# Reading a nanobody's interface with a DUF86 protein

A tyrosine projects from a helix of this bacterial DUF86 domain-containing protein, with acidic side chains on either side. Our starting binder, a nanobody, gathers its three CDR loops around that ring.

Target: MVSVEKITDKFSQLDEFLLILKGMQSTPLEAFLGDKILIGSAKYYLQVSIECCLDIANHIIAAETFRAPRDYADSFKVLEEHAILNADQGIKLRQMAKFRNRLVHLYGEIDDAYLYEFVSKDLQDILDFKKVIAAKFLTPPEASSNESPQRR

Starting nanobody: EVQLVESGGGLVKPGGSLRLSCAASGRTSRIPIMAWFRQAPGKEREFVSAISGAGYARYADSVKGRFTISRDNAKNSLYLQMNSLRAEDTAVYYCAATYDYFNPRYEELYEYWGQGTLVTVSS

The tyrosine is target Y114, flanked by D111 and E117. Every swap is in the nanobody, which is numbered sequentially rather than by an antibody scheme. All structures, gains, losses and ties here are computed, not measured.

## R27Y/Y99S

Does R27Y/Y99S reduce the binder's affinity?

Prediction: Yes, affinity seems to decrease. In the starting design, our first baseline, binder R27 grazes target I91, while binder Y99 rests against target I91 and Q95. The variant has no reliable pose. Serine may leave that helix surface uncovered, but either swap could be responsible, and neither is kept.

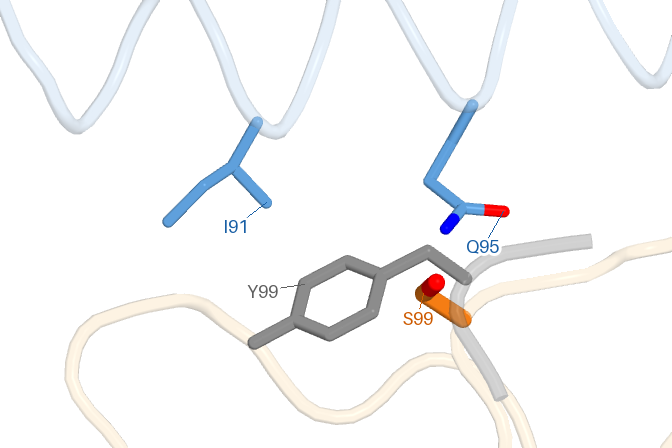
Y99S beside target I91 and Q95, with the old side chain gray, the new one orange and target residues blue. In every panel, a dashed line is a polar contact in that particular model; a bond that most other predictions lack is treated as absent in the text.

## S52Y/E111W

Tighter or looser binding after S52Y/E111W?

Prediction: Much looser. Binder S52 sits against target Y114 and hydrogen-bonds to target E117, while binder E111 forms a salt bridge with target K98. The variant cannot be placed with confidence. Large rings plausibly crowd the first site and remove the charge pairing at the second.

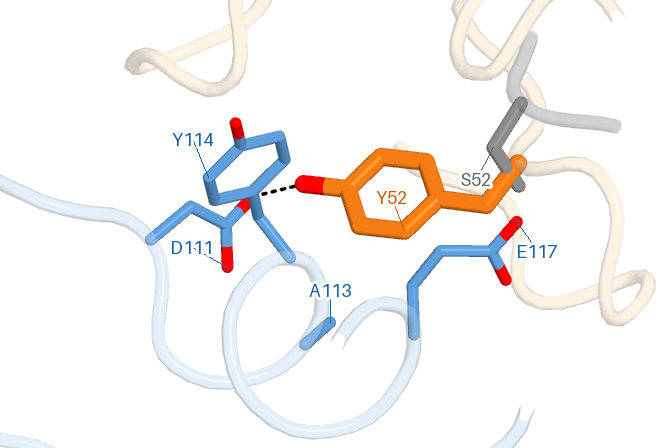
S52Y among target D111, A113, Y114 and E117.

## R30L/Y106R

Is binding preserved, improved or reduced following R30L/Y106R?

Prediction: Improved, making this the baseline. In CDR3, R106 turns a hydrogen bond with target E109 into a salt bridge. In CDR1, L30 gives up a bridge to target D122 and finds no steady partner. The new charge pair may outweigh the lost one, though the swaps are not tested separately.

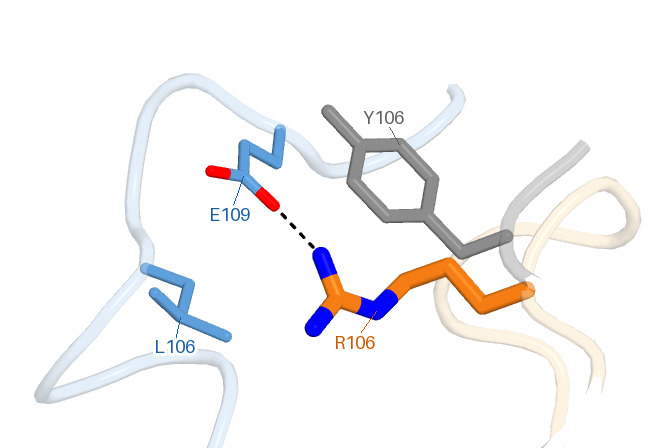
Y106R near target L106 and E109.

## D100T

How should D100T rank against the baseline?

Prediction: Far below it. D100 in CDR3 lies against target F99 and pairs with target R102; with threonine, no dependable pose emerges. Threonine removes the charge and branches close to the backbone, a shape that may fit this spot poorly.

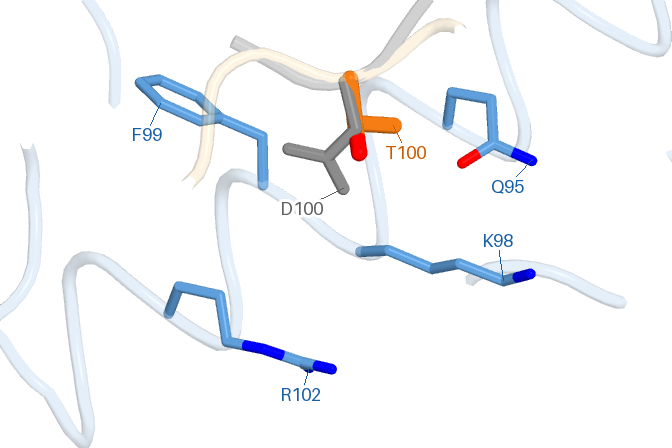
D100T with target Q95, K98, F99 and R102.

## R27S/I33Y

Does R27S/I33Y weaken binding?

Prediction: Yes, affinity seems to fall sharply. In this baseline, binder R27 bridges to target D88, and binder I33 leans on target Y114. The variant's placement is uncertain, but serine cannot supply that bridge, and tyrosine may be too bulky beside the target's ring.

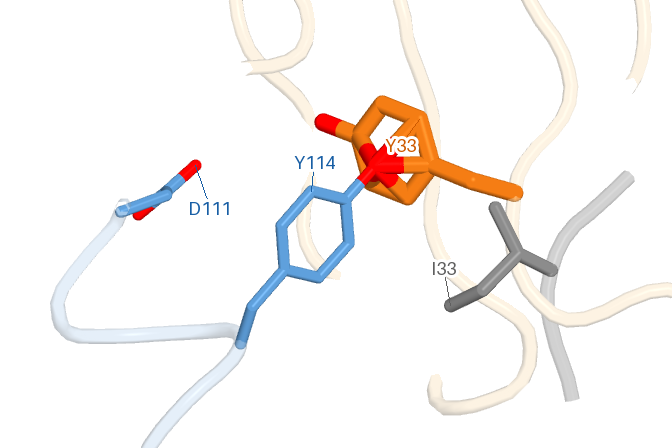
I33Y beside target D111 and Y114.

## S29Q/I33W

Is the grip tighter or looser with S29Q/I33W?

Prediction: Far looser, with no trustworthy pose. Binder S29 only brushes target D88 and K92. Suspicion therefore falls on placing another large aromatic against target Y114, although the glutamine cannot be cleared.

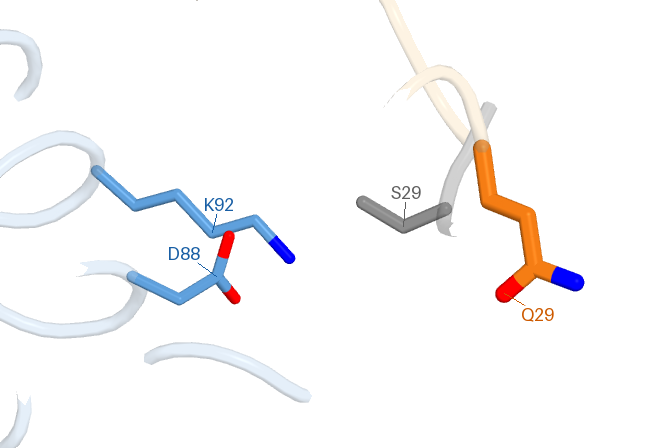
S29Q near target D88 and K92, with the variant laid onto the earlier design's pose.

## P32K/F102G

Does P32K/F102G preserve, improve or reduce binding?

Prediction: Binding improves, and both swaps join the baseline. K32 in CDR1 makes a salt bridge with target D122, which proline hardly reaches. G102 in CDR3 surrenders the ring's packing against target F99, R102, L106, E109 and I110, plus a backbone hydrogen bond to target D111. Meanwhile, binder L30 settles onto target I91 and K92. The new bridge and a more flexible loop may together repay the lost packing.

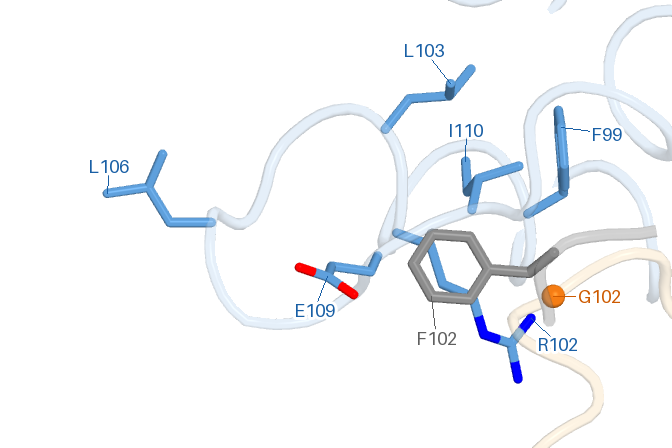
F102G with target F99, R102, L103, L106, E109 and I110.

## Y99L

Where does Y99L rank beside the baseline?

Prediction: About level. Leucine keeps this CDR3 position's contact with target Q95 but loses target I91, suggesting that the ring's extra reach matters little here. The baseline keeps tyrosine.

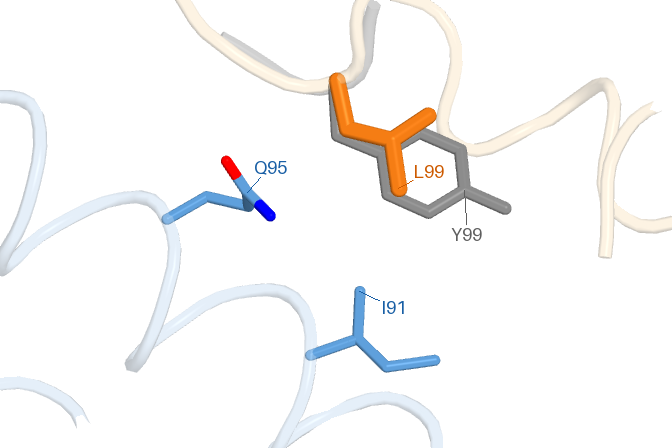
Y99L beside target I91 and Q95.

## P104L

Does P104L lower affinity?

Prediction: Yes, it seems to drop steeply. Leucine touches target D111 and Y114 just as proline does, yet in CDR2, G53 loses its backbone hydrogen bond to target E117 and Y56 loses its packing there. Proline's compact, rigid ring may let both loops seat together.

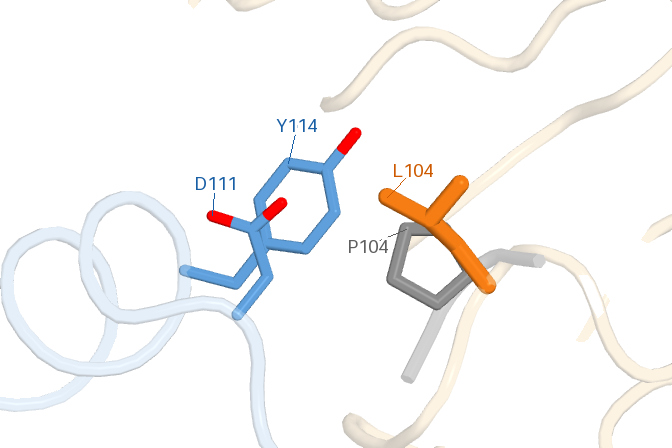
P104L against target D111 and Y114.

## L30E/I33W

Tighter or looser after L30E/I33W?

Prediction: Much looser. Binder L30 lies on target I91 and K92, and binder I33 on target Y114; the variant finds no convincing pose. Glutamate may suit the greasy I91 poorly, and an aromatic at binder position 33 again accompanies a large loss.

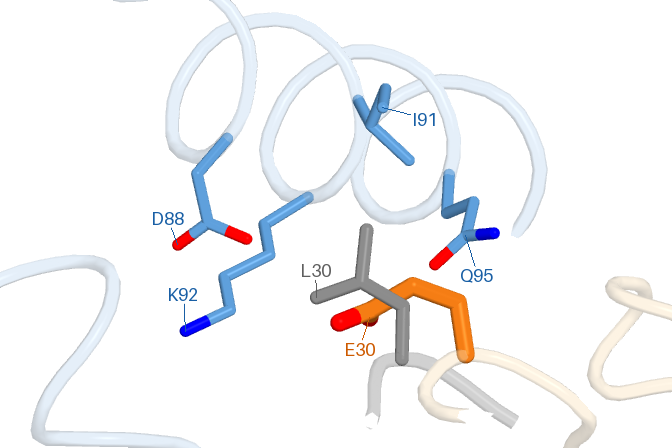
L30E near target D88, I91, K92 and Q95.

## L30F/G102F

Is binding preserved, improved or reduced by L30F/G102F?

Prediction: Roughly preserved, so the baseline stands. Binder F30 adds target D88 to leucine's contacts, and binder F102 regains packing against target R102, L106, E109 and I110. Binder E111, however, loses a hydrogen bond to target Q95. More contact need not mean better predicted binding.

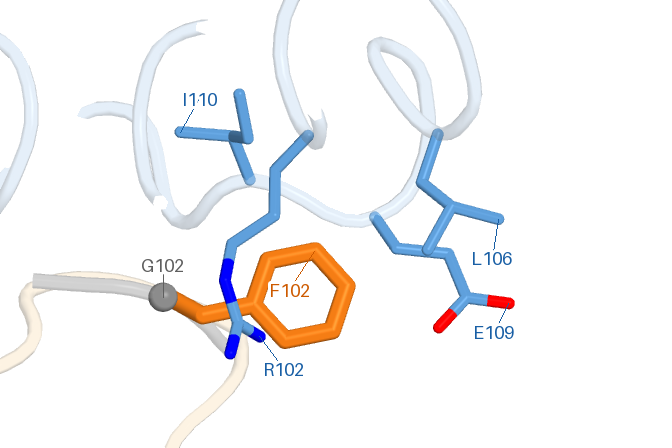
G102F with target R102, L106, E109 and I110.

## R27M/P104R

How does R27M/P104R compare with the baseline?

Prediction: Far below it. Binder M27 keeps touching target I91 but forfeits the bridge to target D88. Binder R104 gains a bridge to target D111, yet binder Y56 slips off target E117, as it does with P104L. A new charge pair apparently cannot offset these losses.

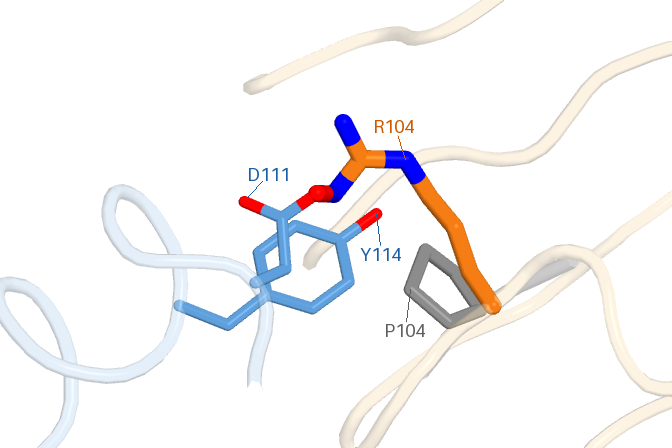
P104R against target D111 and Y114.

## R27G/N103E

Does R27G/N103E cost affinity?

Prediction: Yes, seemingly a great deal. Glycine abandons arginine's contacts with target D88 and I91. Binder N103 shares a backbone hydrogen bond with target E109, whereas glutamate brings a negative charge close to that acid. Lost attraction and added repulsion probably both contribute.

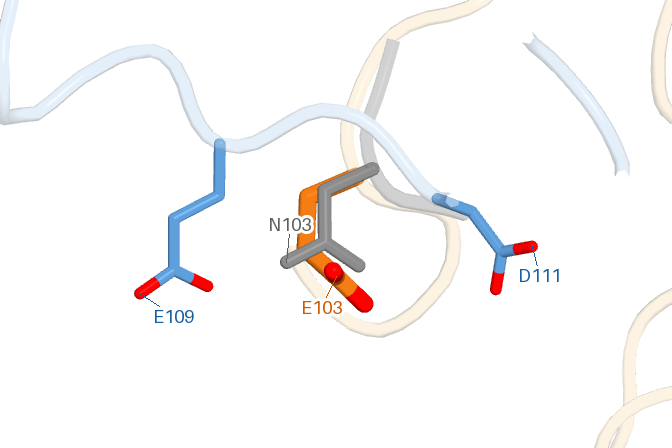
N103E near target E109 and D111.

## A50I/S52R

Does A50I/S52R tighten or loosen binding?

Prediction: It loosens greatly. In CDR2, A50 skims target Y114, while S52 nestles against it and hydrogen-bonds to target E117. No reliable pose shows what happens next. Arginine could complement the acid, but these larger side chains probably lack room.

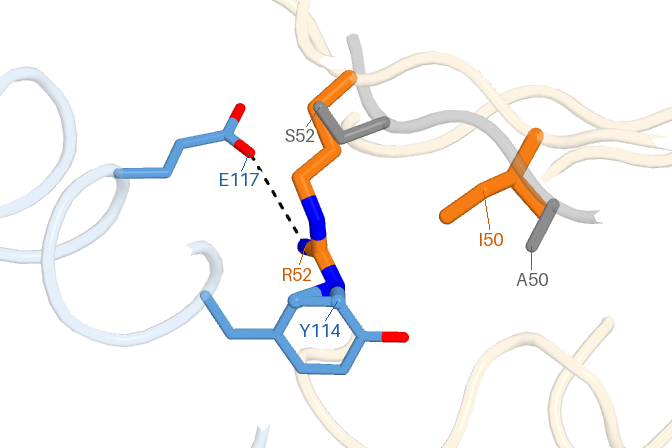
S52R and A50I beside target Y114 and E117.

## D100S

Is binding preserved, improved or reduced following D100S?

Prediction: Improved, and the swap is carried forward. Serine trades the salt bridge with target R102 for a hydrogen bond and rests against target Q95. New backbone hydrogen bonds link binder Y101 to target R102 and binder G102 to target D111. The charge thus looks dispensable here. Threonine's earlier loss may reflect its extra methyl group, or a baseline that still carries phenylalanine at 102.

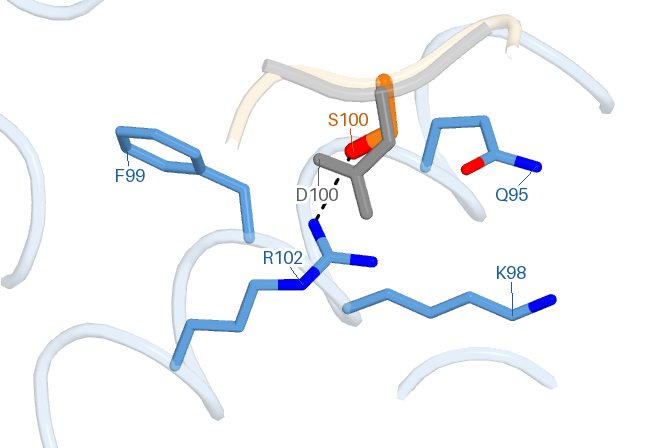
D100S with target Q95, K98, F99 and R102.

## Y99L/G102F

How should Y99L/G102F rank against the baseline?

Prediction: Far below it. Binder L99 loses target I91, and binder F102 packs only against target R102, giving up glycine's backbone bond to target D111. Binder Y101 also loses its backbone bond to target R102, and binder P104 its contact with target D111. Each swap appears earlier in a roughly neutral variant, so either their combination or the loop's fit with S100 may explain the difference.

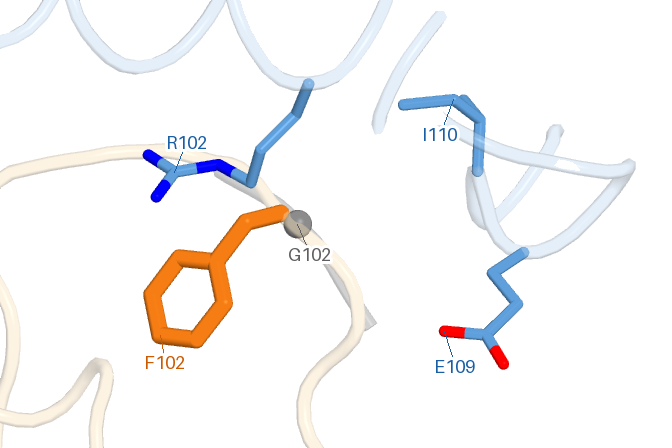
G102F near target R102, E109 and I110.

## R30L/P32K/D100S/F102G/Y106R

The best design combines these swaps and is predicted to bind far better than the start, with a confidently modelled interface.

Final nanobody: EVQLVESGGGLVKPGGSLRLSCAASGRTSLIKIMAWFRQAPGKEREFVSAISGAGYARYADSVKGRFTISRDNAKNSLYLQMNSLRAEDTAVYYCAATYSYGNPRREELYEYWGQGTLVTVSS

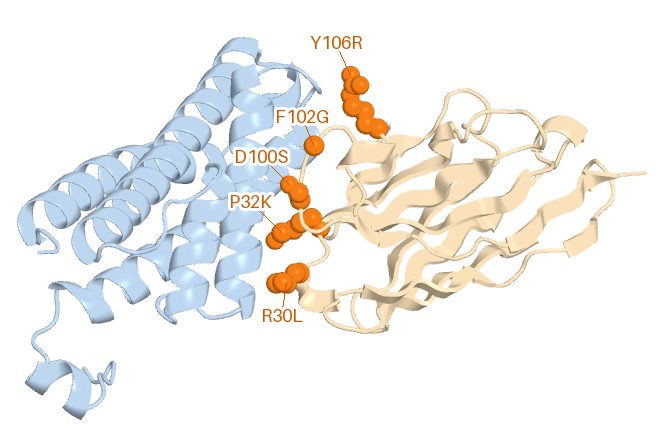
The final complex, with the target pale blue, the binder pale orange and side chains that differ from the start as orange spheres.

## What this target wants

The predictions favor a close fit around target Y114 and E117, built from binder I33, small S52, the G53 and A54 backbone, aromatic Y56 and Y101, and rigid P104. Around this core, they favor positive side chains facing target acids: binder R27, K32 and R58 meet target D88, D122 and D111, respectively. Binder R106 pairs with target E109 when introduced, though that bridge is absent from the final model.

Binder positions 30 and 99 suit hydrophobic or aromatic side chains, with some latitude in size. In CDR3, small S100 and G102 are favored together, apparently because they let the backbone hydrogen-bond to the target.

The predictions argue against replacing binder P104. Less certainly, since these swaps come in pairs, they also discourage bulk at binder positions 33, 50 and 52, removing R27, and placing an acid beside target E109.